The target was a bacterial histidine phosphatase family protein.

Target sequence: MTIIYFVRHGESEWNASGNRYCGRTDIKLSNIGKQQAQMAATLLQDVQFTGAYSSPLCRARETGEYILLNHEEFVPIQNDERLIEANFGEWEGKRLEVFIAEDPKYWDQWLKDPGSTKAGKTGENAFEIFQRVNEFVNDVVNQHPEGTILVTAHSWVIRFFVAGTLEIPFRNYRMIAQDNVGVTIFKRTKDDEGRFLAINLNTHIKKS

Starting minibinder sequence: MSDEEVAAELAEILKRDPEEGLDAIAREGRRGIRLIGRIIREHGPEVIAPVRDRLIELKKELHRR

Backbone model:
């Protein structure tokens, strides 16, 4: 069987400075994002990864590099374009309240049916995101039938994979929490649909 | 020397002078890179923090060869 550890990247500079939608803009981790990546590394230090994949965006790759530095065994990270964040179209670089105010009717259409509505008019819809991530997962399961795999990626990538896999309507994706460096664990064979062992595990983030 | 002993020695160098510690890890080659995880577990992540990004780059460089 294959076990996949999905990790959302640490906080980006745009998250820290007004919570702008990063999308495919290659925004770096903030200083807090680097600290979060180290916290994820500590949480996962005893997991024996046999493979690693990352979104090509630097915030995701750097998070994966922090996690794997703690491991004695070398595990190379492979970029996979199917893990890249959503194409947000015209929403790219904007805060939520700004682009809602620009076209509230289009935002309502997105809320009702993100599966068929393209983000930011020109971006991706939720079904397109699910499809490319599901194809990636199928390939990983086939290539690593006994593997423990690290995957560093993005909020919408993980949320729509969870929603599509569990047959949750894509309009409900906002009900699926994904914190920066939250961990989602998915177990599957080539012969089954899999199961989530954890969704947004975040005990490493909220120490008091 | 054992891996535990080498890791402890590298950790002491890192605490004293992070740049010298980085150079010492580099001179150990693949063994030094493999021991970064042990250094972190046994001596804490703060020991490598000043040079963490450079250790990531060193690890990548050694495995490209």
């Amino acid at each position: 069987m294959t076990i996949i550890y999905f990790v959302r990247h640490g906080e980006s500079e745009w998250n820290a400075s007004g919570n702008r939608y990063c999308g495919r803009t290659d925004i770096k981790l903030s200083n807090i994002g680097k600290q979060q990546a180290q916290m994820a590394a500590t949480l996962l230090q005893d997991v024996q990864f046999t493979g690693a994949y990352s979104s090509p965006l630097c915030r995701a790759r750097e998070t994966g590099e922090y996690i794997l530095l703690n491991h004695e065994e070398f595990v190379p990270i492979q970029n996979d374009e199917r893990l890249i964040e959503a194409n947000f179209g015209e929403w790219e670089g904007k805060r939520l309240e700004v682009f809602i105010a620009e076209d509230p009717k289009y935002w309502d259409q997105w809320l009702k049916d993100p599966g068929s509505t393209k983000a930011g008019k020109t971006g991706e819809n939720a079904f397109e995101i699910f499809q490319r991530v599901n194809e990636f997962v199928n390939d990983v399961v086939n290539q690593h039938p006994e593997g423990t795999i690290l995957v560093t990626a993005h909020s919408w990538v993980i949320r729509f994979f969870v929603a599509g896999t569990l047959e949750i309507p894509f309009r409900n994706y906002r009900m699926i929490a994904q914190d920066n460096v939250g961990v989602t664990i998915f177990k599957r064979t080539k012969d089954d649909e899999g199961r989530f062992l954890a969704i947004n595990l975040n005990t490493h983030i909220k120490k008091s | 020397m054992s891996d535990e002993e080498v890791a402890a020695e590298l950790a002491e160098i890192l605490k004293r002078d992070p740049e010298e510690g980085l150079d010492a890890i580099a001179r150990e080659g693949r063994r030094g890179i493999r021991l970064i995880g042990r250094i972190i577990r046994e001596h804490g992540p703060e020991v490598i923090a000043p040079v963490r990004d450079r250790l990531i780059e060193l690890k990548k460089e050694l495995h490209r060869r």

All structures and effects reported here came from computational prediction of the interface, not from measurement.

## Variant 1: Lys59Leu

Lys59Leu replaced a binder lysine that hydrogen-bonded to the backbone of target Leu68 and lay against target Phe74. The modelled interface deteriorated, and the starting design was kept. The variant could not be placed reliably on the target, possibly because leucine has no side-chain donor for that hydrogen bond.

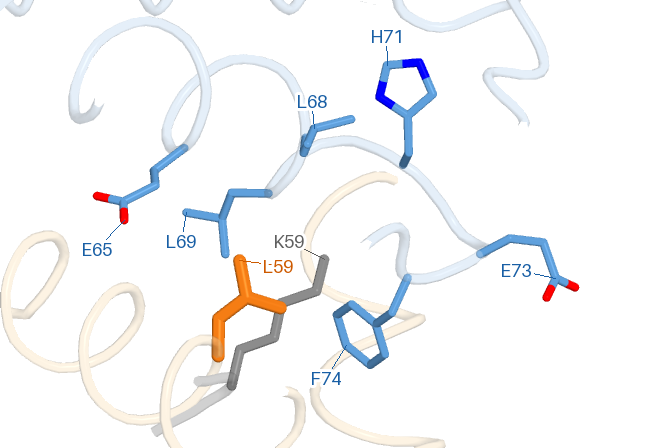
Lys59Leu, with the old side chain in gray, the new one in orange, and nearby target residues, including Leu68 and Phe74, in blue. Each close-up shows one of several predicted models, with close polar atoms joined by dashes; some don't hold up in repeat predictions, and the text doesn't count them.

## Variant 2: Ile36Glu

Binder Ile36 rested against target Leu69 before the Ile36Glu edit. The variant was a poorer predicted binder and was dropped. No dependable binding mode emerged, perhaps because a charged carboxylate is costly to bury against a hydrophobic leucine.

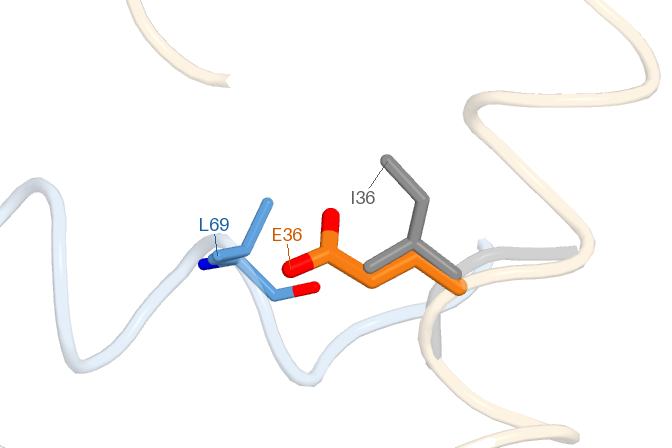
Ile36Glu beside target Leu69, with the variant laid onto the earlier design's pose.

## Variant 3: Ala26Asp

Ala26Asp altered a position in binder helix 2 that had no consistent contact with the target. Predicted binding was essentially unchanged, and alanine was retained. Aspartate found no steady partner either, suggesting that the charge lay too far from the interface to matter.

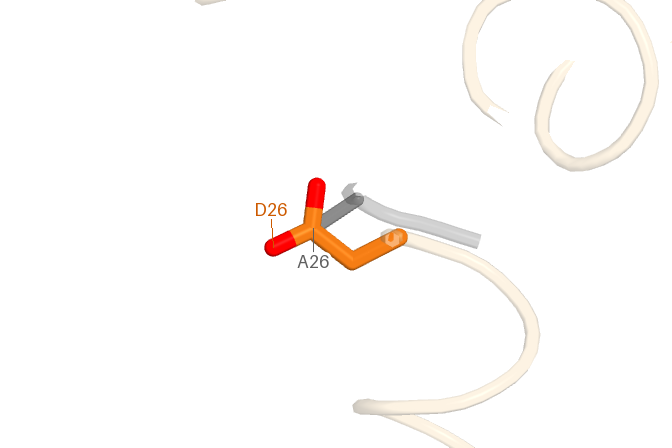
Ala26Asp, with no target residue close enough to be drawn.

## Variant 4: Gly37Ala

Gly37Ala added a methyl group in binder helix 3, where glycine only grazed target Leu69, Asn70 and His71. The modelled interface improved, making this the best design so far. Alanine nestled against the target loop at Asn70, His71 and Glu72. It probably filled a small gap and may also have steadied the helix.

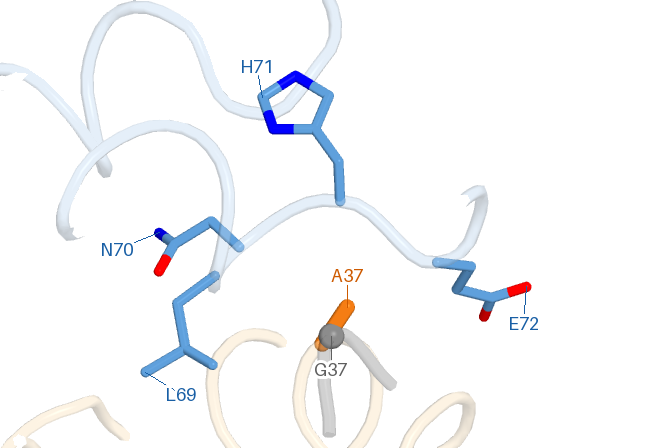
Gly37Ala with target Leu69, Asn70, His71 and Glu72.

## Variant 5: His63Tyr

His63Tyr changed the ring in binder helix 5 that met target Phe74. The edit was predicted to boost binding greatly and was carried forward alongside Ala37. Tyrosine kept the same partner, while binder Lys60 gained packing against target Glu65 and binder Lys59 lost a hydrogen bond to the backbone of target His71. The larger, more hydrophobic ring probably suited phenylalanine better.

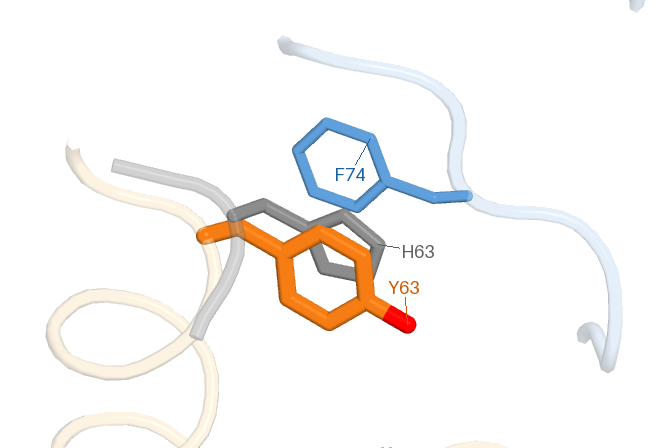
His63Tyr beside target Phe74.

## Variant 6: Ile56Met

Binder Ile56 sat against target Glu65, Tyr66 and Leu69 before Ile56Met. The variant was predicted to bind much more weakly than the best design so far and was discarded. Methionine touched the same residues, so the contacts did not explain the loss. The more rigid, branched isoleucine may have fitted this surface better.

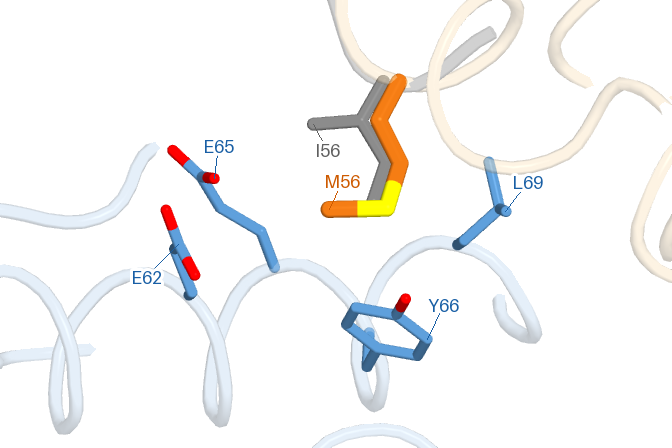
Ile56Met with target Glu62, Glu65, Tyr66 and Leu69.

## Variant 7: Arg38Gln

Arg38Gln removed the charge from a binder residue that by now only brushed target Glu72. This was predicted to diminish binding, so arginine stayed. Glutamine made similarly marginal contact. Arginine had formed a salt bridge with that glutamate in the starting design, and some electrostatic attraction may have persisted until this edit.

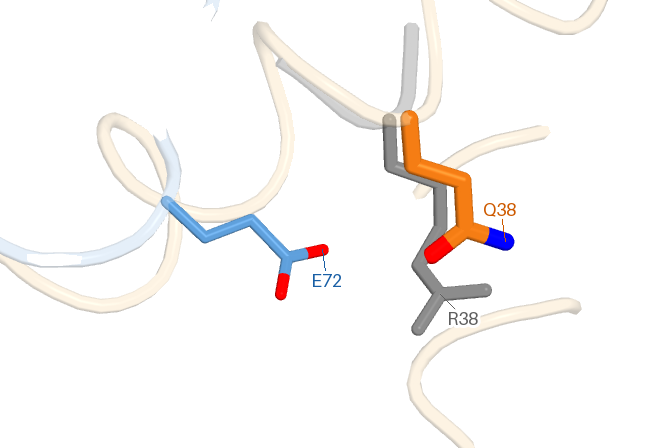
Arg38Gln near target Glu72.

## Variant 8: Arg52Tyr

Arg52Tyr replaced a binder arginine that hydrogen-bonded to target Gln38 and lay along both it and target Tyr66. The modelled interface held about level, and the edit was not adopted. Tyrosine contacted target Gln38, Tyr66 and Leu69 and hydrogen-bonded to the Tyr66 backbone. Binder Lys59 gained packing with target Leu69, while binder Pro45 lost its packing with target Gln38. The new interactions appeared to offset those lost.

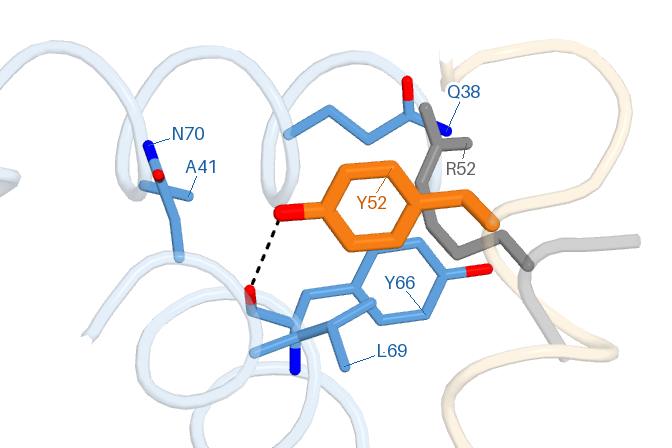
Arg52Tyr among target residues including Gln38, Tyr66 and Leu69.

## Variant 9: Arg52Leu

Arg52Leu put a shorter, nonpolar side chain at the same binder position, beside target Gln38 and Tyr66. The result was a far poorer predicted binder and was set aside. Leucine touched both residues but made no hydrogen bond, a likely cause of the decline. Binder Pro45 again lost its packing with target Gln38, although that had been tolerated with tyrosine.

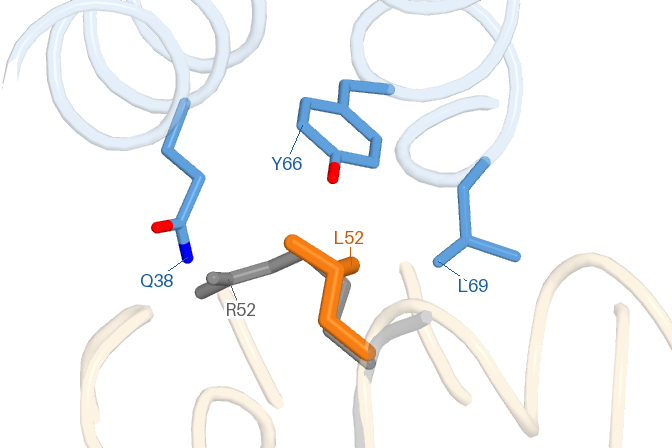
Arg52Leu with target Gln38, Tyr66 and Leu69.

## Variant 10: Ile40Val

Ile40Val shortened a binder side chain that leaned on target Asn70. The variant was predicted to bind more tightly and became the best design so far. Valine scarcely reached the asparagine, so added contact did not explain the gain. Less bulk may have let the binder settle more comfortably against the target loop.

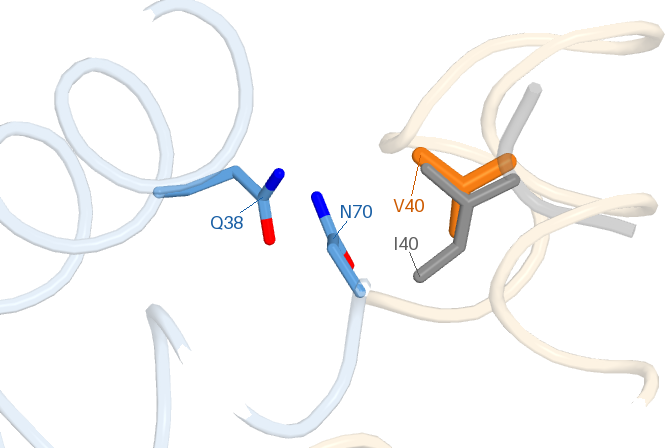
Ile40Val near target Gln38 and Asn70.

## Variant 11: Arg34His

Binder Arg34 lay against target Glu72 before Arg34His. The modelled interface deteriorated sharply, and the edit was rejected. Histidine hydrogen-bonded to the backbone of that glutamate, and binder Val40 gained packing with target Asn70. These contacts apparently could not replace a long, positive side chain beside an acidic residue.

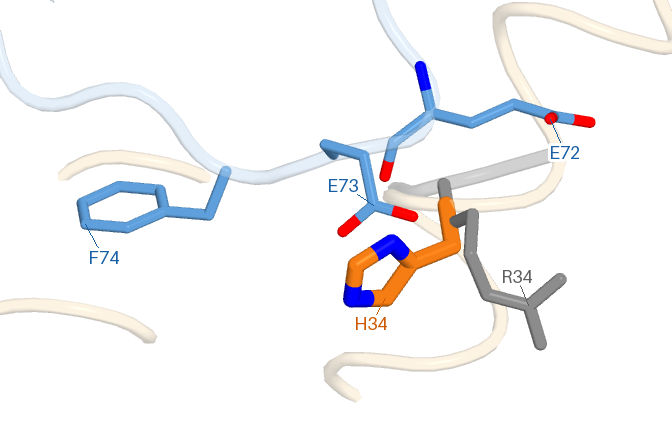
Arg34His with target Glu72, Glu73 and Phe74.

## Variant 12: Tyr63His

Tyr63His restored the binder's original residue opposite target Phe74. The reversal was predicted to diminish binding greatly, and tyrosine was kept. Histidine still met the phenylalanine, but binder Lys60 lost its packing against target Glu65. This mirrored variant 5 and suggested that tyrosine also helped seat the neighbouring part of the helix.

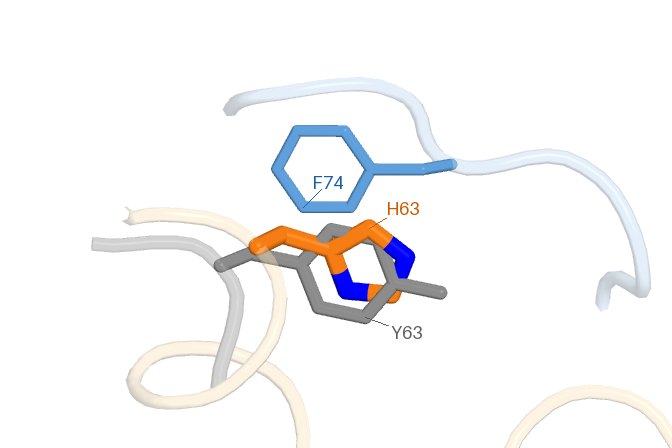
Tyr63His beside target Phe74.

## Variant 13: Lys59Val

Lys59Val removed the binder lysine that engaged the target's Leu68 backbone and Phe74. Much weaker binding was predicted, leaving the best design so far unchanged. The variant's placement on the target was uncertain. Like leucine, valine lacks lysine's reach and amino group, which plausibly accounted for both results.

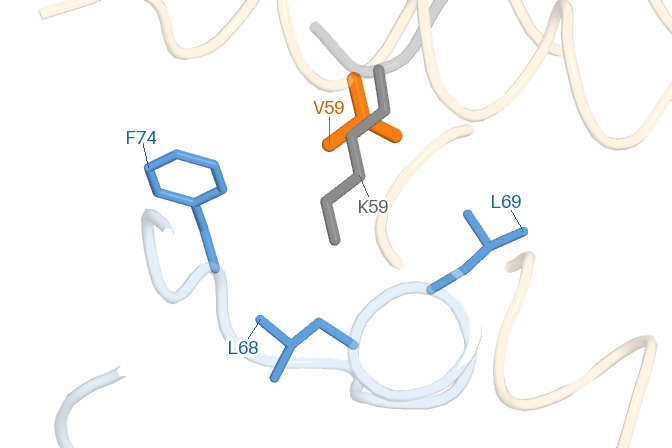
Lys59Val with target Leu68, Leu69 and Phe74.

## Variant 14: Ala37Ser

Ala37Ser added a hydroxyl where the binder's alanine fitted against target Asn70, His71 and Glu72. The modelled interface deteriorated markedly, so alanine remained. Of those partners, serine kept only Asn70. This snug site probably favored a nonpolar methyl over a hydroxyl in need of a hydrogen-bond partner.

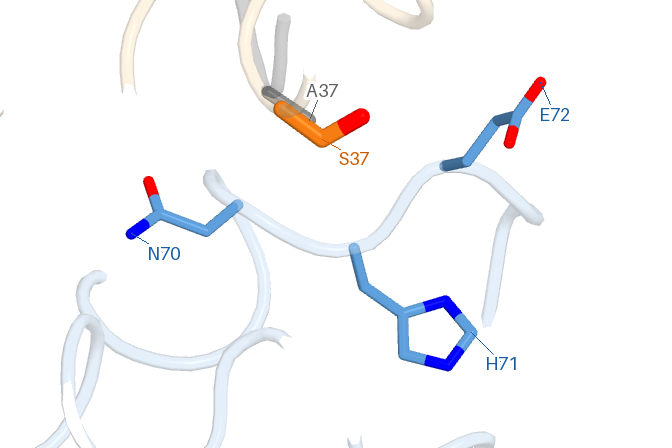
Ala37Ser with target Asn70, His71 and Glu72.

## Variant 15: Val40Trp

Val40Trp introduced a bulky ring system where the binder's valine lightly touched target Asn70. This gave a much poorer predicted binder, which was not pursued. Tryptophan contacted target Gln38, Ala41 and Asn70 and hydrogen-bonded to target Thr42, while binder Arg52 lost its packing against target Gln38. Its bulk may have disturbed neighbouring interactions, consistent with the earlier preference for valine over isoleucine.

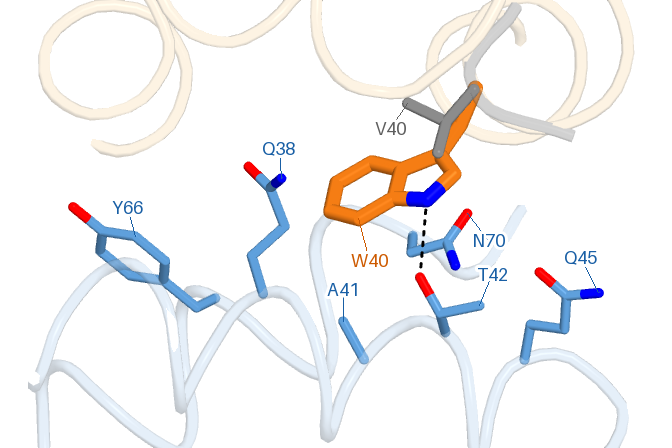
Val40Trp among target residues including Gln38, Ala41, Thr42 and Asn70.

## Variant 16: Arg52Phe

Arg52Phe replaced the binder arginine that hydrogen-bonded to target Gln38 and also touched target Tyr66. The variant was predicted to bind far more weakly, and arginine was retained. Phenylalanine lay against target Glu65, Tyr66 and Leu69, and binder Ala37 lost its packing with target His71 and Glu72. Because tyrosine was tolerated whereas phenylalanine and leucine were not, this position seemed to need a hydrogen-bond donor.

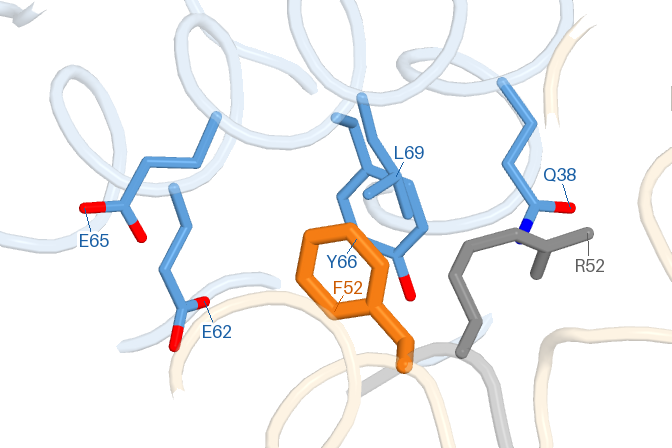
Arg52Phe among target residues including Gln38, Glu65, Tyr66 and Leu69.

## Variant 17: Lys59Ile

Lys59Ile placed a branched hydrocarbon where the binder's lysine met the target's Leu68 backbone and Phe74. The edit was predicted to diminish binding severely and was dropped. No reliable arrangement of the complex was obtained. As with leucine and valine, losing the hydrogen bond to the target backbone was a likely cause.

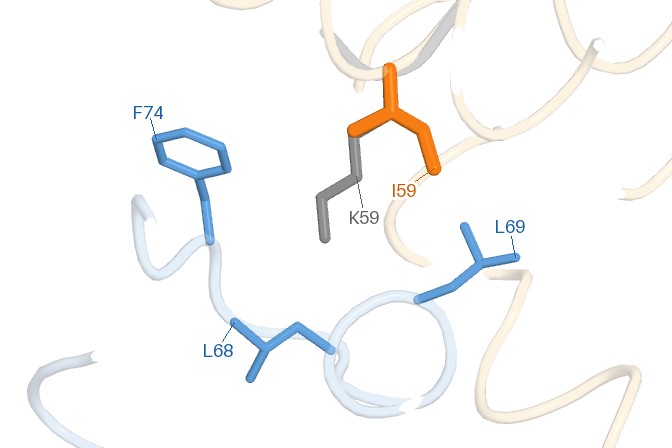
Lys59Ile with target Leu68, Leu69 and Phe74, the variant laid onto the earlier design's pose.

## Final design

The best design overall was variant 10, which combined Gly37Ala, Ile40Val and His63Tyr. It was a far better predicted binder than the starting design, and its interface was modelled with confidence.

Final sequence: MSDEEVAAELAEILKRDPEEGLDAIAREGRRGIRLIARIVREHGPEVIAPVRDRLIELKKELYRR

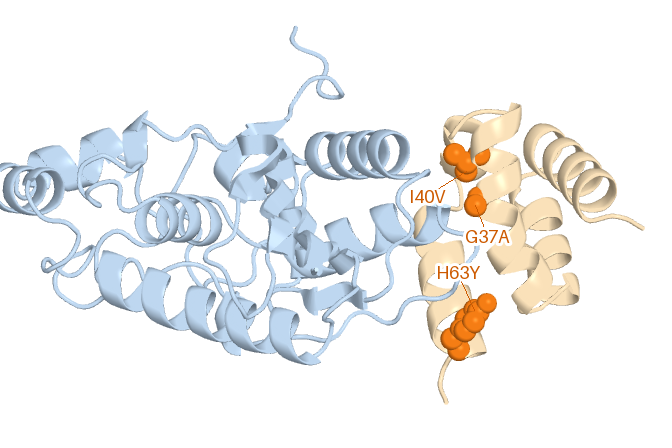
The final complex, with the target in pale blue, the binder in pale orange and the side chains that differ from the start as orange spheres.

## What the predictions favored

In binder helix 5, the predictions favored tyrosine at position 63 against target Phe74, lysine at 59 to reach the backbone of target Leu68, and isoleucine at 56 against target Glu65, Tyr66 and Leu69. Binder position 52 suited a large hydrogen-bond donor, either arginine or tyrosine.

In binder helix 3, they favored hydrophobic Ile36 against target Leu69, small nonpolar Ala37 and Val40 near target Asn70, and positive Arg34 and Arg38 near target Glu72. The final model also had salt bridges from binder Arg41, Asp53 and Lys60 to target Asp46, Lys34 and Glu65, respectively, although no edit tested them.

The binder changes to avoid, according to the predictions, were purely hydrophobic side chains at 52 or 59, histidine at 63, methionine at 56, a negative charge at 36, a hydroxyl at 37, bulk at 40, and loss of the positive charge at 34 or 38.